Researcher: The surface our nanobody covers is a mostly helical patch, rich in aromatic side chains and leucines, with charged residues among them. It belongs to a DUF6922 domain-containing protein from Chloroflexota.

The target sequence is MNDENRLPKSAYRYFWEIDPAQLDVSAHPRYVIERLLEYGDFPELRWLFRRFPREQIVDTLKRSRQLSRRRAAFWALYFDVPSHSVRCLQKPFHQQRDAIWPY

The starting nanobody is QVQLVESGGGLVQPGGSLRLSCAASGISIRSFIKGWYRQAPGKQRELVARSHVFESPNYADSVKGRFTISRDNDKSTVYLQMNSLKPEDTAVYYCNILFAGGGDSWFGTSWGQGTQVTVSS

Co-folded model of the target and the binder:
């Protein structure tokens, strides 16, 4: 069995839509990365950084529309990525959005 | 919140060495990154060195081979060993930490107040 193709059991609680024991990680990389960036703790995040190359994690961070602003801001600092390149941190030109740091 | 206290700065001649310390106080936390930044007068704050929990440490090109970041897990302290110091290393050095609680699921960052390093003959 290739354990890199399956979620660690500690991550199962974060994947409530599916049977996490049957998830094929290689078939759904963005889903897995996105969910663990939002909800993961140290054990799941350590697995995430071992399983995926840095570039793939960073690309997912930048393009995701599902991350909370707090988690997206944290990961932007972690990866040293400008916030304007992270979709969840951008202020839409013609849409009302809360400031990341409200007064 | 985590409070950070930098120490170890001072006046040193070119070619000398200093070791900066950054002690974290408060509750026990797990850090993702401990880092050192510096800001010279009239310049923007720049990264010097970062210790990553999941990745290898990285350094600014201007300090590679001369500076080494390290940590003492028993004392919750991160160090910056600065060797072969040059006048262009003169700056206020700041410690930065990105952290999460091991069971509280929130994430945050903290900065120290800075310690002055001056390299001149």
């Amino acid at each position: 069995m290739n354990d890199e193709n399956r979620l660690p059991k500690s991550a199962y609680r974060y994947f409530w839509e599916i049977d996490p024991a049957q998830l094929d990680v290689s078939a759904h990389p963005r889903y897995v990365i996105e969910r663990l960036l939002e909800y993961g703790d140290f054990p799941e995040l350590r697995w995430l950084f071992r399983r995926f190359p840095r570039e793939q994690i960073v690309d997912t961070l930048k393009r995701s529309r599902q991350l909370s602003r707090r988690r997206a801001a944290f990961w932007a600092l972690y990866f040293d990525v400008p916030s304007h390149s992270v979709r969840c941190l951008q202020k839409p030109f013609h849409q009302q959005r809360d400031a990341i740091w409200p007064y | 919140q985590v409070q950070l206290v930098e120490s170890g700065g001072g006046l040193v001649q070119p070619g000398g060495s200093l070791r900066l310390s950054c002690a974290a106080s408060g509750i026990s936390i797990r850090s993702f990154i401990k880092g050192w930044y510096r800001q010279a007068p009239g310049k923007q704050r720049e990264l010097v060195a970062r210790s990553h929990v999941f990745e290898s440490p990285n350094y600014a090109d201007s300090v590679k081979g001369r500076f080494t970041i390290s940590r003492d897990n028993d004392k919750s302290t991160v160090y910056l060993q600065m060797n072969s110091l040059k006048p262009e290393d003169t700056a206020v050095y700041y410690c930065n930490i990105l952290f999460a609680g091991g069971g509280d699921s929130w994430f945050g960052t903290s900065w120290g107040q800075g310690t002055q390093v001056t390299v001149s003959s």

Modeller: Every structure and binding outcome here is a computed prediction, not a measurement. Numbering is sequential along each chain, with no antibody scheme. Each mutant is made from and compared with the incumbent, the best design so far.

Researcher: What does asparagine in place of Gly102, in the binder's CDR3, do?

Modeller: It is predicted to be harmless, with no gain, so the incumbent stays. Glycine only grazes target Asp41, and asparagine finds no lasting partner, although binder Val53 and Phe54 pick up target Phe42.

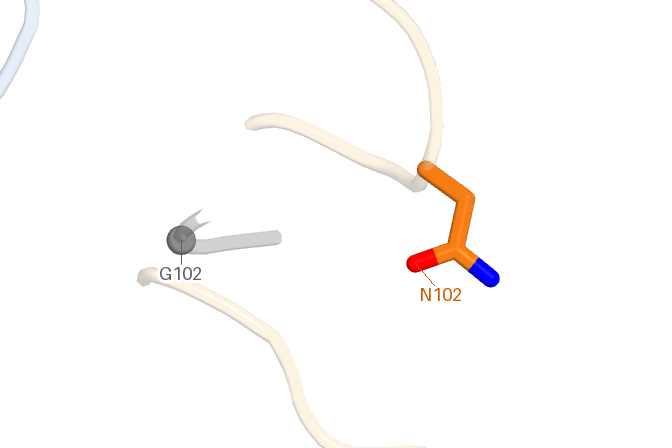
Asparagine in place of Gly102, with no target residue near enough to draw; close-ups show old side chains gray, new ones orange and target residues blue. Here and below, any dashes link polar atoms that lie close in one sampled model; some don't hold up in repeat predictions, and the text doesn't count them.

Researcher: And proline in place of Leu98, also in CDR3?

Modeller: The predicted effect is neutral, and leucine stays. It lies against target Phe74, Leu77 and Tyr78, whereas proline just brushes Leu77. The pose shifts and binder Glu55 loses its hydrogen bond to target Tyr78, but binder Ile33 reaches target Phe74 and Leu77, perhaps compensating.

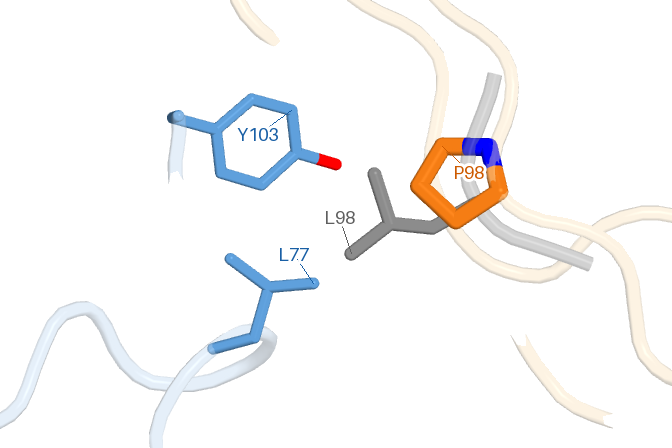
Proline in place of Leu98, with target Leu77 and Tyr103.

Researcher: What about lysine in place of Glu55, in CDR2?

Modeller: That mutant is predicted to bind worse and is dropped. Glutamate rests against target Phe49, forms a salt bridge with Arg54 and hydrogen-bonds to Tyr78. Lysine yields no reliable pose, plausibly because it brings a positive charge up to that arginine.

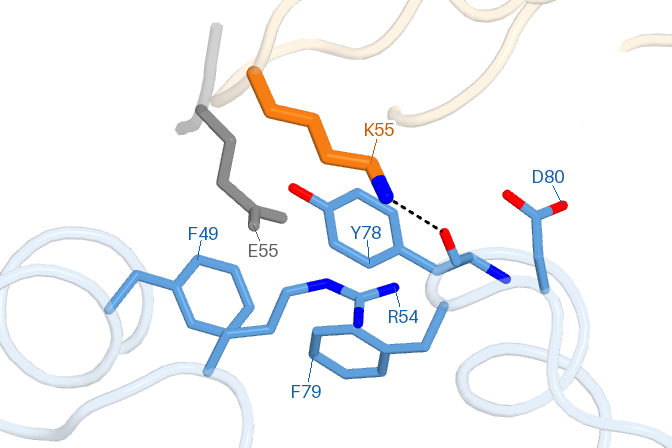
Lysine in place of Glu55, with target Phe49, Arg54 and Tyr78.

Researcher: In CDR1, how does alanine in place of Ser31 fare?

Modeller: It is predicted to bind about as well, leaving the incumbent unchanged. Serine scarcely meets target Phe42 and alanine holds no steady contact, so the hydroxyl seems dispensable.

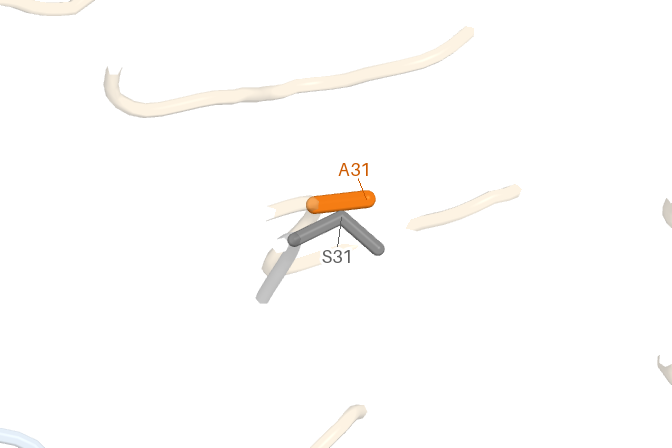
Alanine in place of Ser31, with no target residue in range.

Researcher: Methionine in place of Phe107, in CDR3?

Modeller: The predicted effect is neutral, so phenylalanine remains. The ring sits against target Phe74, while methionine touches Ala73 and Leu77 too. A long, flexible hydrophobic chain can apparently stand in, though the wider contact brings no gain.

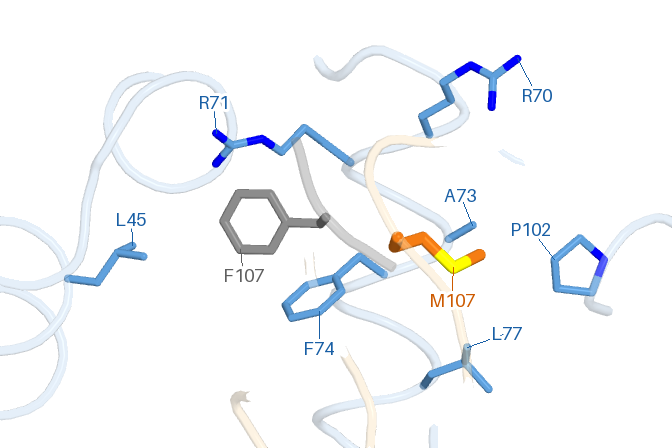
Methionine in place of Phe107, with target Ala73, Phe74 and Leu77.

Researcher: What happens with lysine in place of Arg50, in CDR2?

Modeller: It is predicted to be harmless but is not adopted. Both side chains are long and positive, and both donate a hydrogen bond to the backbone of target Leu77.

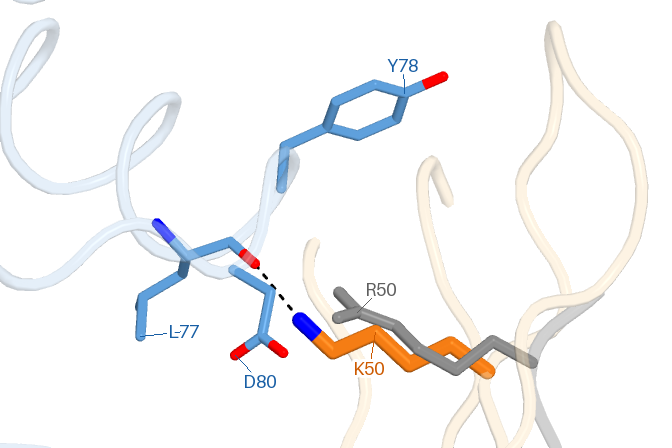
Lysine in place of Arg50, with target Leu77, Tyr78 and Asp80.

Researcher: And tyrosine in place of Leu98?

Modeller: This is predicted to be harmful, so leucine stays. Its fit against target Phe74, Leu77 and Tyr78 gives way to an uncertain pose. Since the smaller proline is tolerated, the site may lack room for a large ring with a polar tip.

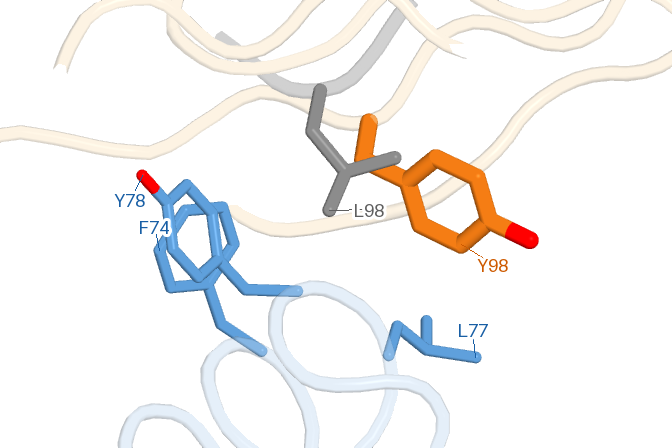
Tyrosine in place of Leu98, with target Phe74, Leu77 and Tyr78.

Researcher: How about tyrosine in place of Ser31?

Modeller: The mutant is predicted to bind about the same and is not kept. That result is doubtful: serine skims target Phe42, but with tyrosine there is no dependable pose from which to read contacts.

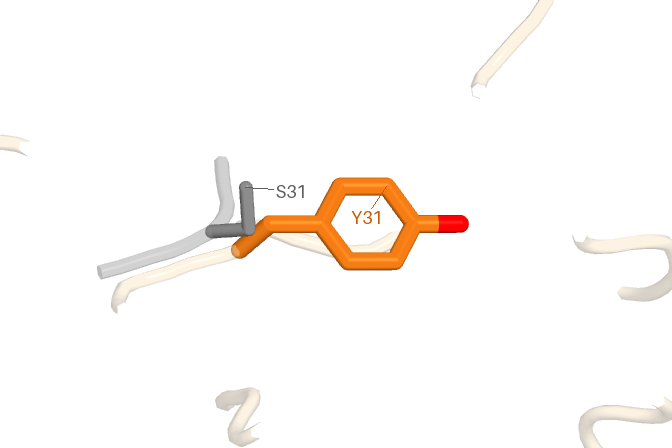
Tyrosine in place of Ser31, with no target residue close enough to show.

Researcher: And lysine in place of Ser31?

Modeller: The predicted effect is neutral, and serine remains. Lysine, like serine, only brushes target Phe42. Such different side chains faring alike suggests a position on the fringe of the interface.

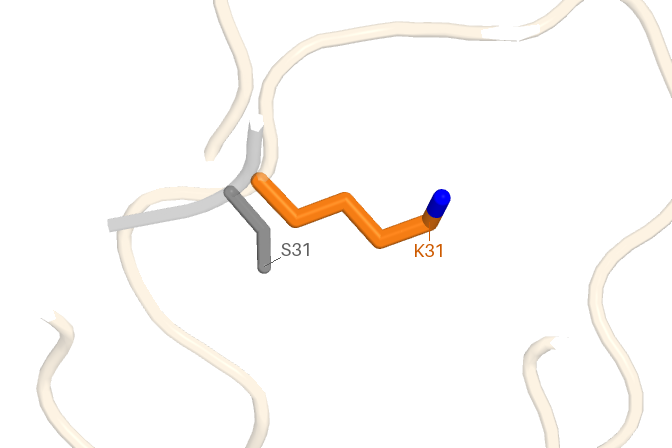
Lysine in place of Ser31, with no target residue in range.

Researcher: What does phenylalanine in place of His52 do in CDR2?

Modeller: It is predicted to bind better and becomes the incumbent. Histidine hardly reaches target Tyr78, whereas phenylalanine settles against it, and the less polar ring probably suits that aromatic neighbour. Elsewhere, binder Val53 and Phe54 gain target Phe42, binder Phe107 gains target Leu77, and binder Phe32 loses target Leu45. The Phe42 contacts also arise in neutral mutants, so they are an unlikely explanation.

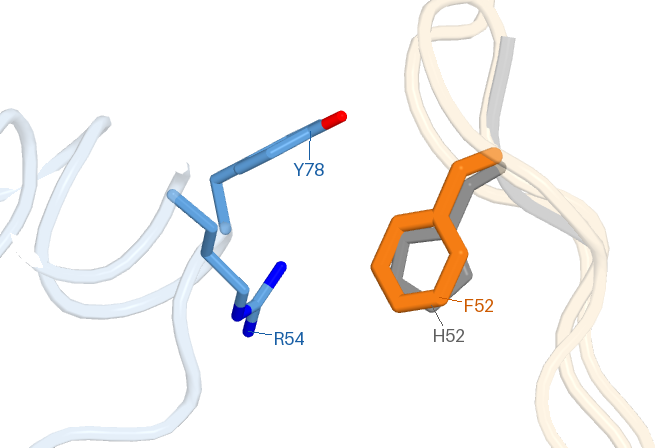
Phenylalanine in place of His52, with target Arg54 and Tyr78.

Researcher: What about isoleucine in place of Arg50?

Modeller: It is predicted to bind far worse and is discarded. In this incumbent arginine only grazes target Asp80, and isoleucine gives no trustworthy pose. So faint a contact doesn't explain the size of the loss, though lysine's earlier tolerance suggests that length or positive charge matters.

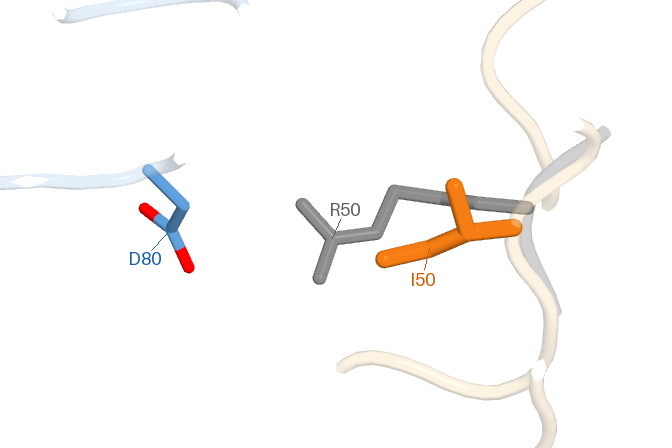
Isoleucine in place of Arg50, laid onto the earlier design's pose, with target Asp80.

Researcher: Tyrosine in place of Phe54, in CDR2?

Modeller: The predicted effect is strongly negative, so phenylalanine stays. Its ring nestles among target Phe42, Leu45, Arg46 and Phe49, while the mutant has no convincing pose. The added hydroxyl may be crowded there, or buried without a hydrogen-bond partner.

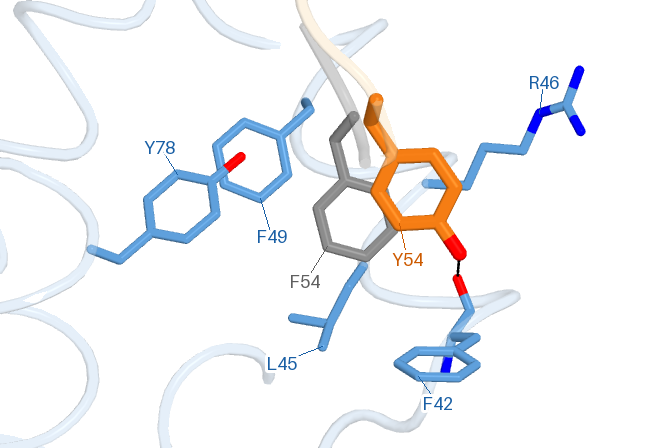
Tyrosine in place of Phe54, with target Phe42, Leu45, Arg46 and Phe49.

Researcher: How does leucine in place of Asp104 fare in CDR3?

Modeller: It is predicted to be helpful, and joins Phe52 in the new incumbent. Aspartate has no stable contact, while leucine lies against target Arg71 and Phe74, probably burying nonpolar surface on the arginine's stem and the ring. The backbone of binder Gly103 also gains a hydrogen bond to target Arg71, and binder Phe54 reaches target Tyr78.

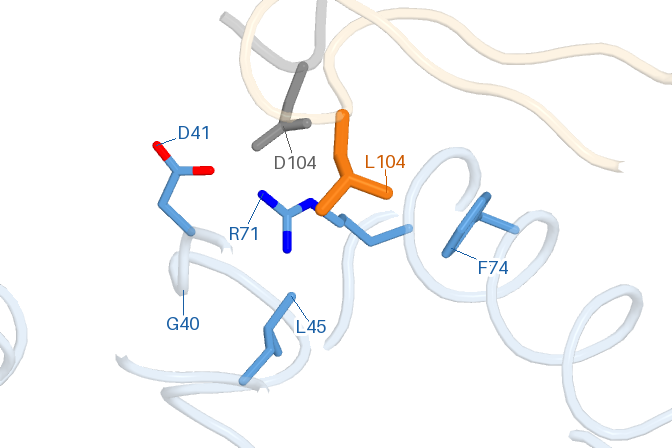
Leucine in place of Asp104, with target Asp41, Arg71 and Phe74.

Researcher: And proline in place of Leu104?

Modeller: That mutant is predicted to bind worse, so leucine is retained. Proline gives up target Arg71 and Phe74 and merely brushes Arg70. Also lost are the incumbent's salt bridge from binder Arg50 to target Asp80 and its backbone hydrogen bond from binder Ser105 to target Arg70. Proline may both fall short and constrain the loop.

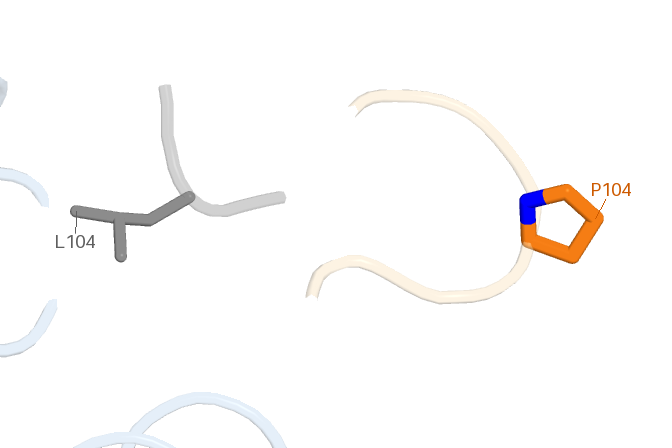
Proline in place of Leu104, with no target residue near enough to draw.

Researcher: What about valine in place of Ala100, in CDR3?

Modeller: The predicted effect is negative, and alanine stays. Valine presses against target Phe74, which alanine only skims, and binder Phe32 regains target Leu45. But binder Gly103 loses its hydrogen bond to target Arg71, so the extra bulk may nudge the loop out of position.

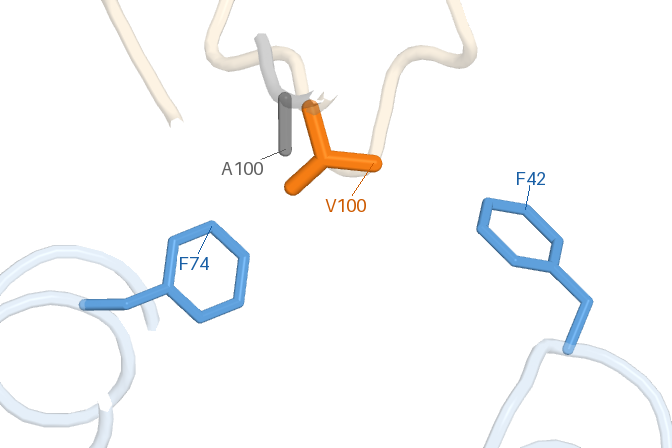
Valine in place of Ala100, with target Phe42 and Phe74.

Researcher: Isoleucine in place of Phe32, in CDR1?

Modeller: It is predicted to be harmless, without displacing the incumbent. Either side chain contacts target Phe42, Phe74 and Tyr78, so hydrophobic bulk seems sufficient without a ring. Binder Phe54 also picks up target Trp75.

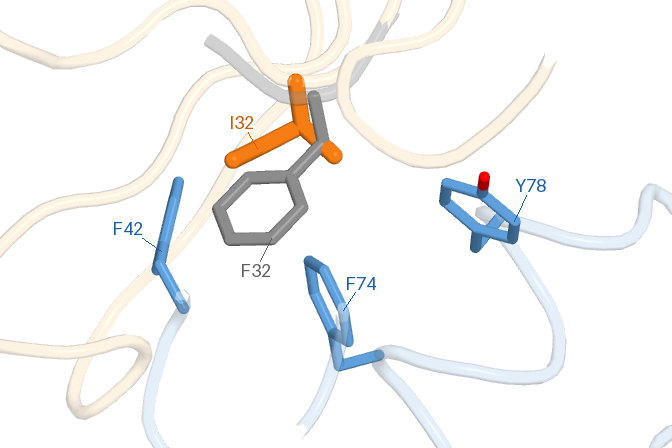
Isoleucine in place of Phe32, with target Phe42, Phe74 and Tyr78.

Researcher: And isoleucine in place of Phe107?

Modeller: This mutant is predicted to bind far worse and is dropped. Phenylalanine now spans target Arg70, Ala73, Phe74 and Leu77, while isoleucine keeps only Phe74. Methionine is tolerated in the starting design, so the likely problem is isoleucine's shorter reach and early branching.

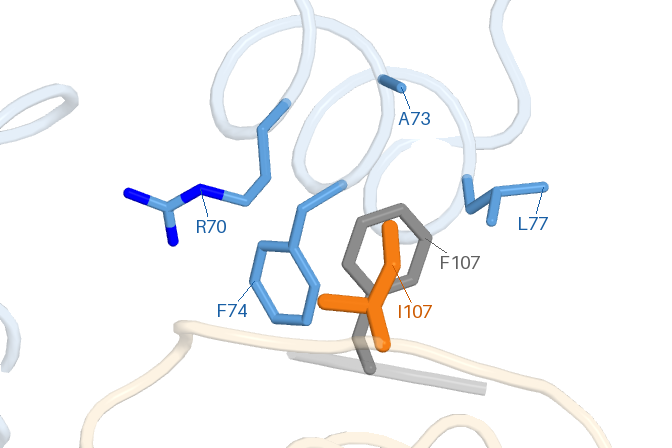
Isoleucine in place of Phe107, with target Arg70, Ala73, Phe74 and Leu77.

Researcher: What does valine in place of Ile33 do, just beside Phe32?

Modeller: It is predicted to bind better and becomes the incumbent. Both residues rest against target Tyr78, so the local contact doesn't explain the gain. A smaller side chain may let the binder settle: its Arg50 now lies against target Asp80, and the backbone hydrogen bond to target Arg70 passes from binder Ser105 to Leu104.

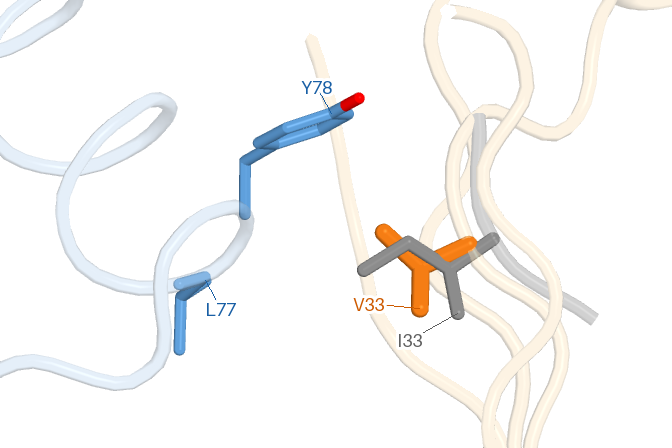
Valine in place of Ile33, with target Leu77 and Tyr78.

Researcher: Which design is best overall?

Modeller: The one carrying Val33, Phe52 and Leu104. It is predicted to bind far better than the start, with a confidently modelled interface.

Its sequence is QVQLVESGGGLVQPGGSLRLSCAASGISIRSFVKGWYRQAPGKQRELVARSFVFESPNYADSVKGRFTISRDNDKSTVYLQMNSLKPEDTAVYYCNILFAGGGLSWFGTSWGQGTQVTVSS

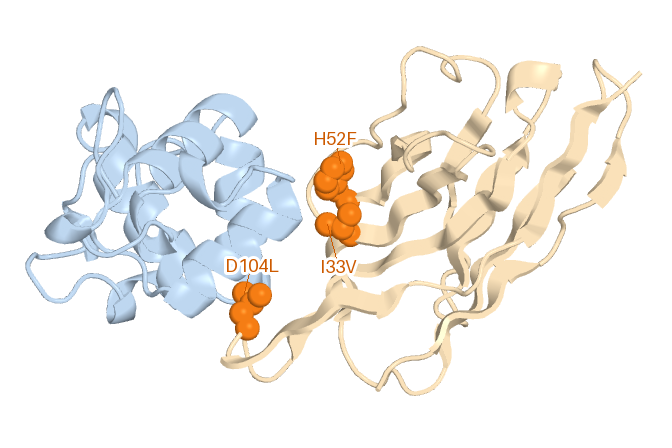
The final complex, with the target pale blue, the binder pale orange and side chains that differ from the start as orange spheres.

Researcher: So what does this target want from a binder?

Modeller: The predictions favor close-fitting hydrophobic cover of its aromatic patch. That means binder Phe54 among target Phe42, Leu45, Arg46 and Phe49, binder Phe52 and the compact Val33 against target Tyr78, and phenylalanine or isoleucine at binder position 32. Around target Phe74, they favor the binder's Leu98, Leu104 and a long hydrophobic side chain at 107, with Ala100 left small and the CDR3 backbone hydrogen-bonding to target Arg70 and Arg71.

They also favor complementary charges: binder Glu55 facing target Arg54, and a long positive side chain at binder position 50 near target Asp80. Binder positions 31 and 102 appear to contribute little. The binder mutations they disfavor are tyrosine at 54 or 98, isoleucine at 50 or 107, lysine at 55, valine at 100 and proline at 104.